# Nanobody mutations against Immunity protein 50

The target is Immunity protein 50 from Gammaproteobacteria: MYWNELDGTILLSKVFSNPVKVEKIDLMDFCVKRDGPTIIIRFDLIGQVPDLPPKKWGNFNRCQCGINCSGVYNLLVKNIKCSMVCNVEISLGDQNKIHLFSEDGDVEISFHCEHIQFTGPNVYLSE

The starting nanobody, numbered sequentially along its chain: EVQLVESGGGLVQPGGSLRLSCAASGFTSKIDVMAWYRQAPGKGRELVAGINRGGNTYYADSVKGRFTISRDNAKNTLYLQMNSLRPEDTAVYYCAANSPEDDDDLGKVHWGQGTLVTVSS

Every structure here is a computed model, and every outcome is a prediction rather than a measurement.

## Step 1: V33L

Val33, in the nanobody's CDR1 loop, rests against Ile10, Ser13 and Lys14 on a target helix. V33L lengthens it by one carbon.

The variant scores far below the template, meaning the best design so far, which for now is the starting sequence. It has no reliable modeled position on the target. A likely reason is that leucine, though just as hydrophobic as valine, needs more room than the helix leaves.

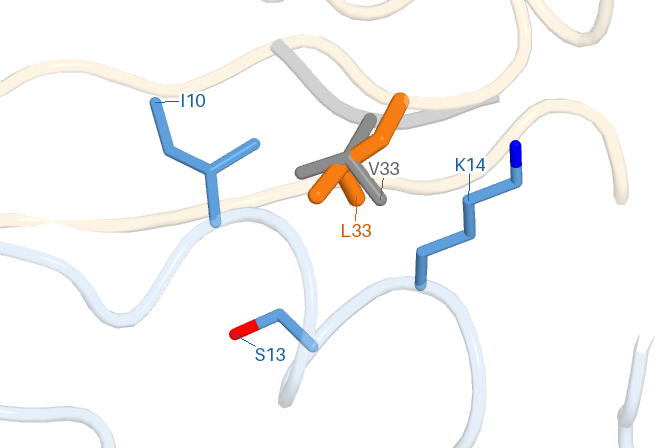
V33L, with the old side chain in gray, the new one in orange, and target residues Ile10, Ser13 and Lys14 in blue. Dashes in these pictures mark polar contacts in a single prediction; the description keeps to bonds found in a majority of the models.

## Step 2: V33L, N98D and P100A

V33L returns with two CDR3 mutations, N98D and P100A. Asn98 only grazes the target's Ile10, Leu11 and Lys14, and Pro100 just reaches Lys14.

Predicted affinity falls steeply, and no convincing complex forms. Since V33L alone causes a large drop, all we learn about its companions is that together they fail to rescue it.

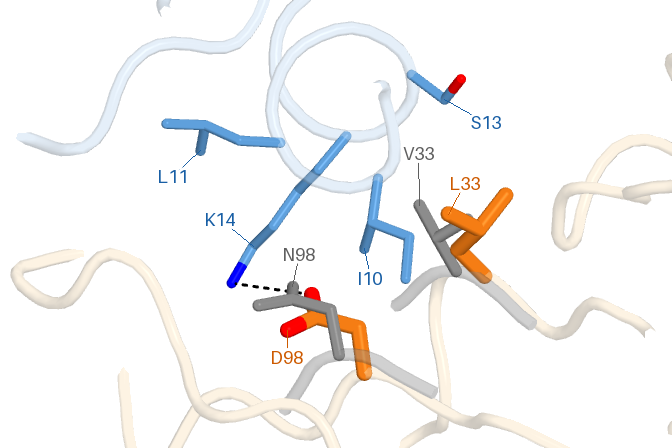
V33L and N98D beside target residues Ile10, Leu11, Ser13 and Lys14.

## Step 3: Y58T, N98W and D104E

Tyr58 in CDR2 lies across the target's Asn4, Ser13 and Pro19 and hydrogen-bonds to Ser13. Y58T shrinks it, N98W enlarges the lightly engaged Asn98, and D104E extends a residue that leans on target Lys56.

This combination scores well below the template, with no dependable binding geometry. Losing the broad aromatic ring could be responsible, as could crowding by tryptophan, but the effects cannot be separated.

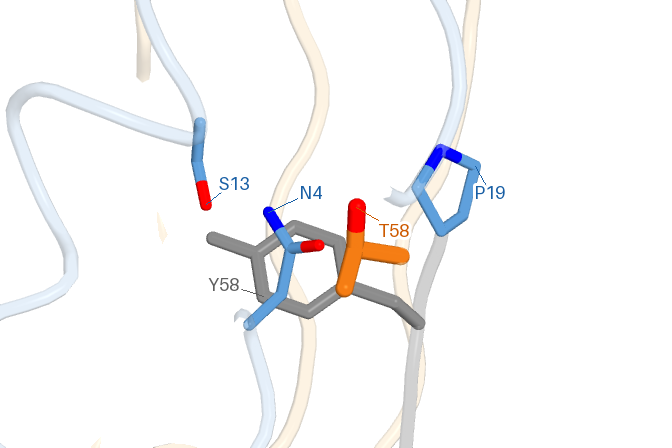
Y58T with target residues Asn4, Ser13 and Pro19.

## Step 4: N98G, D105H and V109I

All three mutations sit in CDR3. Asn98 skims the target helix, Asp105 brushes the target's Lys14, Pro54 and Lys56, and Val109 nestles against its Ile10 and Leu11.

The result is a large fall in predicted affinity and an uncertain placement. Glycine may loosen the loop, histidine removes a negative charge near two lysines, and isoleucine may overfill valine's space. Any of these could contribute.

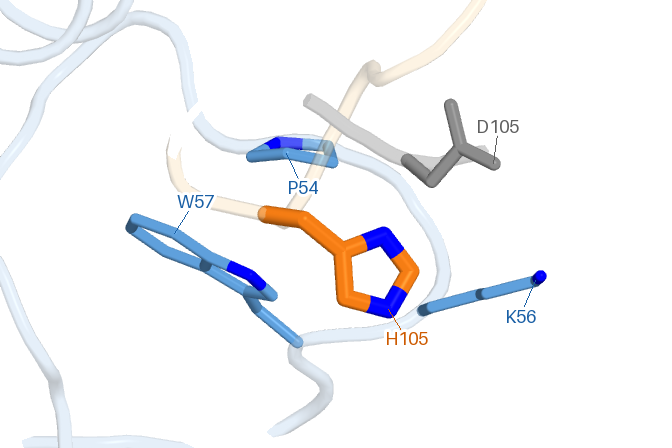
D105H laid onto the template's pose, near target residues Pro54, Lys56 and Trp57.

## Step 5: A96Y

At the base of CDR3, the methyl group of Ala96 meets the target's Ile10. A96Y puts a large aromatic side chain there.

Predicted affinity falls sharply, and the nanobody has no clear seat on the target. The simplest inference is a clash: an alanine in contact with the target often marks a place where little else fits.

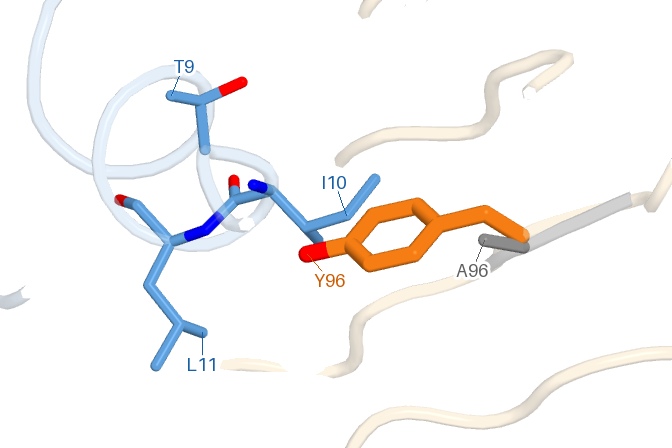
A96Y overlaid on the template's pose, with target residues Thr9, Ile10 and Leu11.

## Step 6: N56Y, T57M and V109Y

In CDR2, Asn56 hydrogen-bonds to the backbone of target Ser17, while the nanobody's Thr57 makes no lasting contact. They become tyrosine and methionine, and another tyrosine replaces Val109 against the target's Ile10 and Leu11.

The triple mutant scores far below the template and yields no trustworthy complex. Bulky rings at two contact positions plausibly crowd the interface, though no single mutation can be blamed.

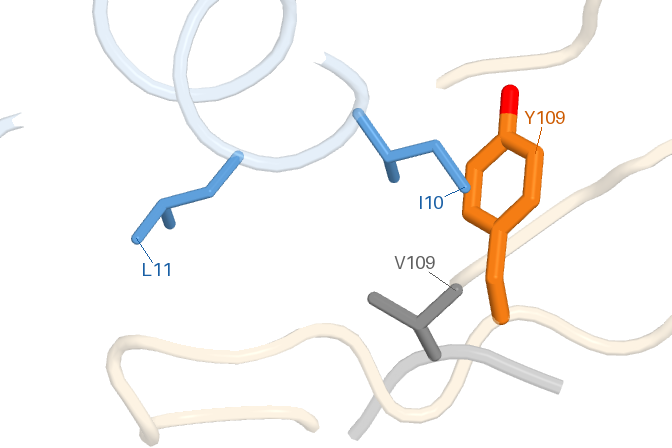
V109Y next to target residues Ile10 and Leu11.

## Step 7: L106G

Leu106 in CDR3 fits against a hydrophobic patch formed by the target's Leu11, Pro54 and Trp57. L106G removes the side chain entirely.

Without it, predicted affinity falls a long way and the binding mode is unresolved. Leucine probably anchors the loop here, whereas glycine would leave the patch uncovered and make the backbone more flexible.

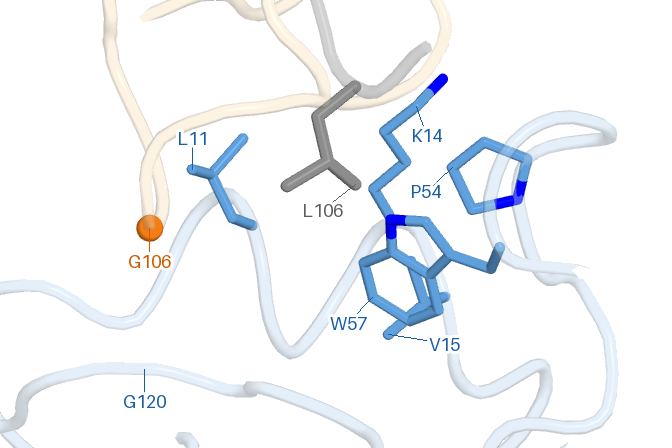
L106G on the template's pose, among target residues including Leu11, Pro54 and Trp57.

## Step 8: N52D

Asn52 in CDR2 makes only glancing contact with target Ser17. N52D keeps its shape but adds a negative charge.

The variant scores far below the template and cannot be placed with confidence. So faint a contact does not explain so large a loss. Perhaps the charge is poorly accommodated, or the amide helps shape the loop.

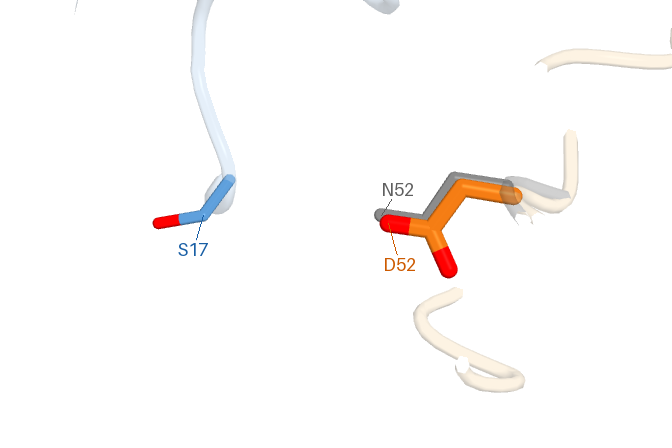
N52D laid onto the template's pose, beside target Ser17.

## Step 9: N52F

N52F gives the same nanobody position, at the fringe of target Ser17, a hydrophobic ring.

Predicted affinity falls, though less than with aspartate. Phe52 reaches the target's Asn4, Ser13, Asn18 and Pro19, and the nanobody's Asp32 gains packing against target Lys14. Meanwhile, its Tyr58 loses packing against target Ser13. The new ring may be competing for surface that Tyr58 already covers, a reminder that extra contacts need not improve a design.

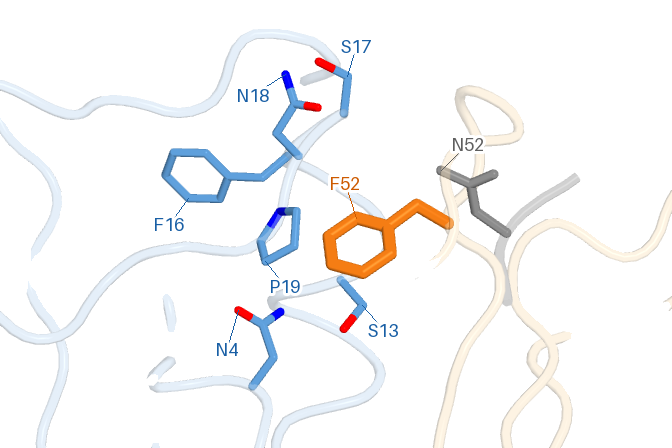
N52F with target residues Asn4, Ser13 and Phe16 through Pro19.

## Step 10: K30R, V33L and V109L

K30R changes a CDR1 lysine with no stable target contact. V33L and V109L enlarge two valines that both touch the target helix at Ile10.

Together they score far below the template, leaving the complex poorly defined. V33L could account for that unaided, so the other two mutations remain hard to judge.

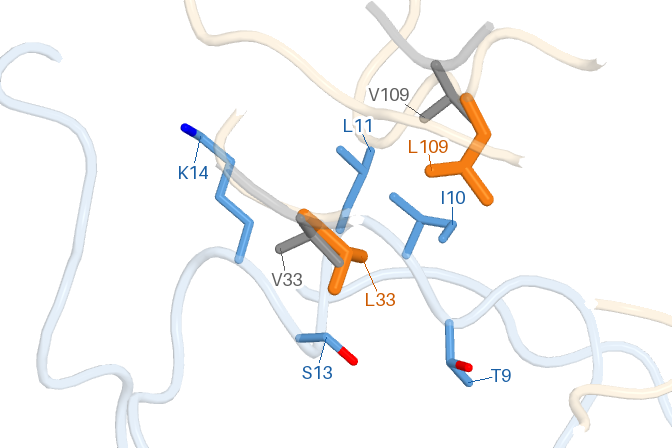
V33L and V109L on the template's pose, with target residues Thr9, Ile10, Leu11, Ser13 and Lys14.

## Step 11: N56D

N56D turns the nanobody amide that hydrogen-bonds to the backbone of target Ser17 into a carboxylate.

A steep fall in predicted affinity follows, with no reliable pose to inspect. Aspartate cannot donate a hydrogen bond as asparagine does, and its charge may be unwelcome near backbone carbonyl oxygens.

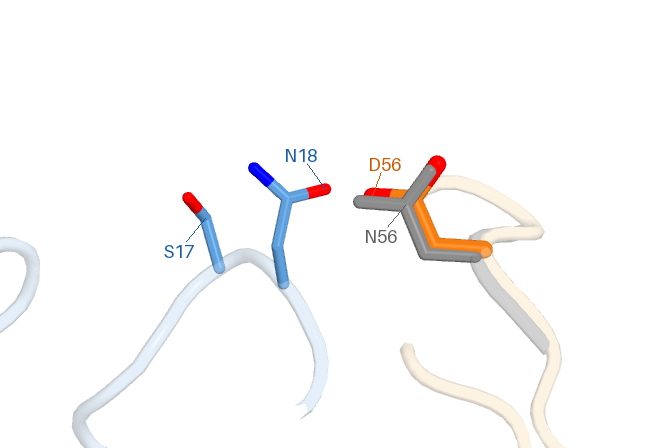
N56D overlaid on the template's pose, near target residues Ser17 and Asn18.

## Step 12: V109K

The nanobody's Val109 sits against the target's Ile10 and Leu11. V109K substitutes a long, positively charged side chain.

Lysine scores far below valine, and the model settles on no clear arrangement. Burying a charge against hydrophobic residues is costly, and the added length may be a problem too.

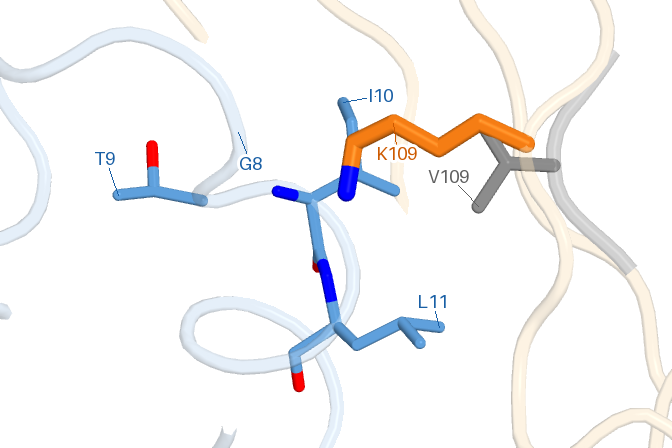
V109K on the template's pose, with target residues Gly8 through Leu11.

## Step 13: V109M

V109M presents the same target pair, Ile10 and Leu11, with a flexible, uncharged side chain in place of valine.

Again predicted affinity falls heavily, without a credible complex. Hydrophobicity alone appears insufficient. Every replacement tried here is larger than valine, which suggests a tight space, although only lysine and methionine are tested alone.

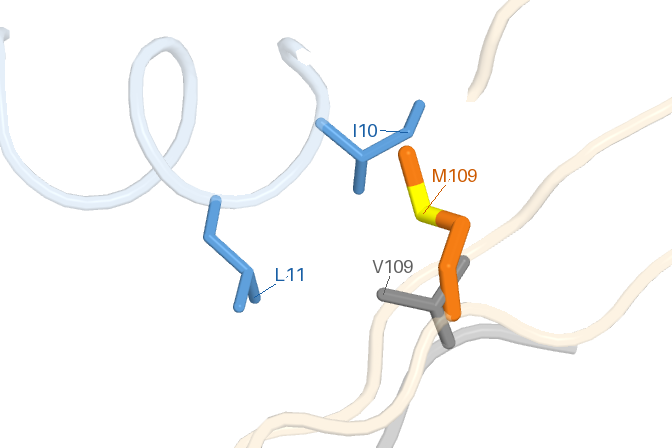
V109M laid onto the template's pose, against target residues Ile10 and Leu11.

## Step 14: N56L

N56L exchanges the nanobody's Asn56, partner to the backbone of target Ser17, for a nonpolar residue of similar size.

The variant scores below the template, by less than N56D does, and its placement is uncertain. The site may prefer a neutral polar group, with a hydrophobic one less disruptive than a negative charge.

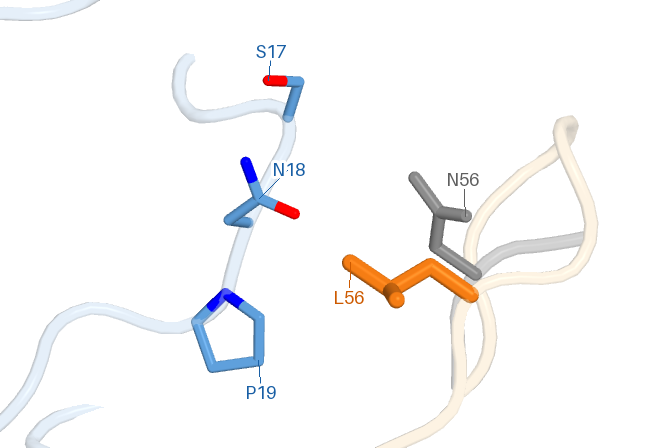
N56L beside target residues Ser17, Asn18 and Pro19.

## Step 15: P100S

Pro100 in CDR3 lies just within reach of target Lys14. P100S trades its rigid ring for a small polar side chain.

Predicted affinity rises, and this variant becomes the template. Ser100 touches Lys14 just as lightly, so the contacts do not explain the gain. Removing proline's backbone constraint may let CDR3 adopt a more comfortable shape.

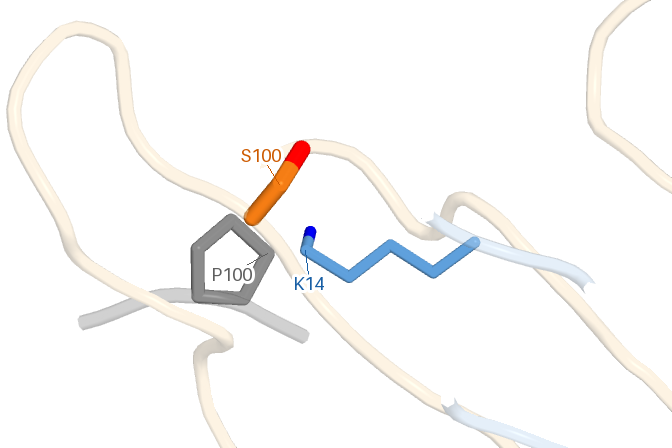
P100S near target Lys14.

## Step 16: V33E

With Ser100 carried forward, V33E places a negative charge where the nanobody's valine meets the target's Ile10, Ser13 and Lys14.

The mutant scores far below the template and has no well-defined pose. A nearby lysine does not guarantee a useful salt bridge. Like leucine, glutamate is probably too long for this spot, and partly burying its charge would add to the cost.

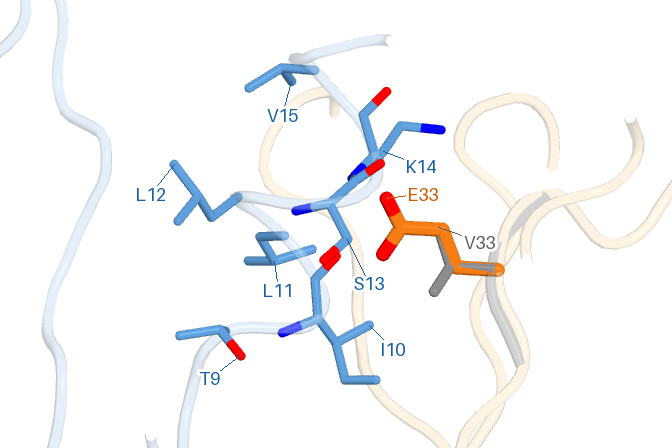
V33E overlaid on the template's pose, along target residues Thr9 through Val15.

## Step 17: K30R, Y58F and S100A

In the template, Tyr58 presses against the target's Asn4 and Ser13 and hydrogen-bonds to Ser13. Y58F removes its hydroxyl. K30R changes a residue with no steady partner, and S100A one that grazes target Lys14.

Predicted affinity rises strongly, and all three mutations enter the template. Phe58 covers the target's Asn4, Ser13 and Pro19. Ala100 still only grazes target Lys14, while Arg30 comes close to that lysine, a pairing of like charges that is unlikely to help in itself.

Elsewhere, the nanobody's Tyr37 gains hydrogen bonds to the target backbone at Thr9 and Ile10, and its Leu47 forms a backbone-to-backbone bond with target Glu5. Its Val33 loses packing against target Ile10, and its Asn56 loses the bond to target Ser17. The interface may be settling into a better fit around the ring, but credit belongs to the three mutations as a set.

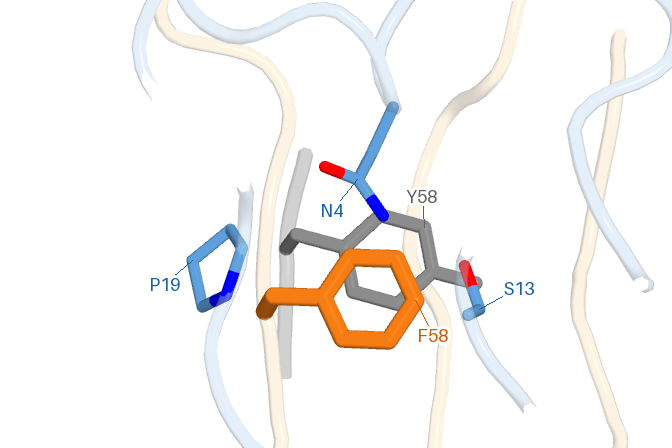
Y58F with target residues Asn4, Ser13 and Pro19.

## Step 18: F58G, D104I and L106Y

F58G removes the ring lying on the target's Asn4, Ser13 and Pro19. D104I replaces a residue that meets target Lys56 through packing and a backbone hydrogen bond. L106Y enlarges the leucine that sits among the target's Leu11, Lys14, Pro54 and Trp57 and bonds to Lys14 through its backbone.

This variant scores far below the template, which stays in place. No dependable complex emerges. Stripping one hydrophobic contact while crowding another is a plausible cause, though D104I may also contribute.

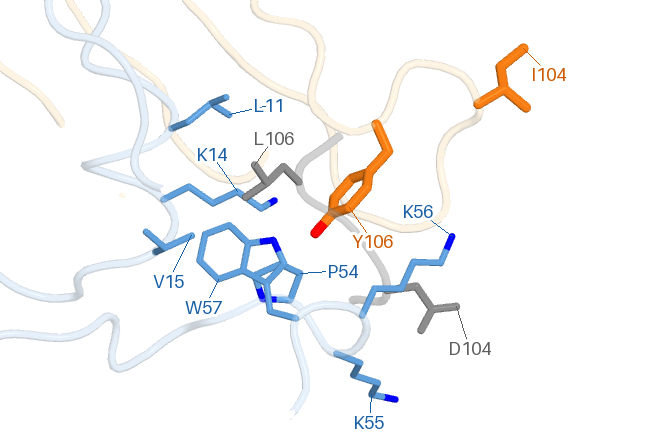
L106Y and D104I on the template's pose, with target residues Leu11, Lys14, Val15 and Pro54 through Trp57.

## The final design: K30R, Y58F and P100A

The best design comes from step 17, and its predicted affinity is far above that of the starting nanobody. It differs from the start by K30R, Y58F and P100A, and its interface is modeled with confidence.

Its sequence is: EVQLVESGGGLVQPGGSLRLSCAASGFTSRIDVMAWYRQAPGKGRELVAGINRGGNTFYADSVKGRFTISRDNAKNTLYLQMNSLRPEDTAVYYCAANSAEDDDDLGKVHWGQGTLVTVSS

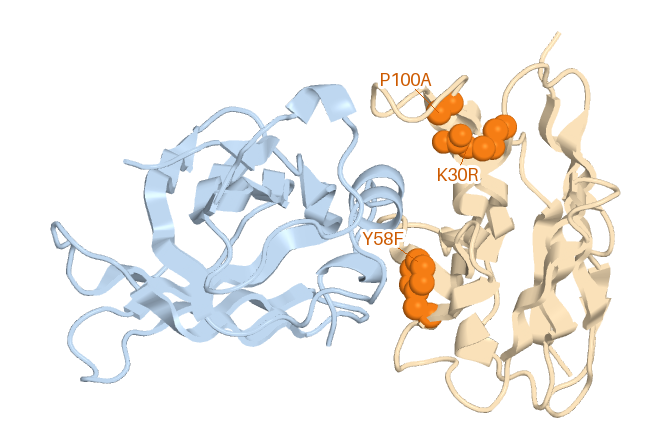
The whole final complex, with the target in pale blue, the nanobody in pale orange, and the side chains changed by K30R, Y58F and P100A as orange spheres.

## What this target wants from a binder

The predictions favor compact hydrophobic side chains around the target helix that carries Ile10, Leu11, Ser13 and Lys14. The nanobody supplies these with Val33, Ala96 and Val109. Two larger residues extend the contact: Leu106 against the target's Leu11, Pro54 and Trp57, and an aromatic ring at position 58 across its Asn4, Ser13 and Pro19. That ring does not appear to need a hydroxyl.

Polar contacts surround this modeled core. The nanobody's Asp32, Lys43 and Arg45 form salt bridges with the target's Lys14, Asp94 and Asp7, respectively, and its Tyr37 hydrogen-bonds to target Thr9 and Ile10, though no step tests these four positions. In CDR3, Asn98 bonds to target Lys14, while Asp103 and Asp104 pair with the target backbone at Lys55 and Lys56. The higher-scoring designs keep asparagine at nanobody positions 52 and 56 and carry serine or alanine in place of proline at 100.

The predictions argue against adding bulk at nanobody positions 33, 96 and 109, introducing a negative charge at 52 or 56, or removing the side chain of Leu106. They favor a binder that keeps its snug hydrophobic contacts and makes modest changes around them.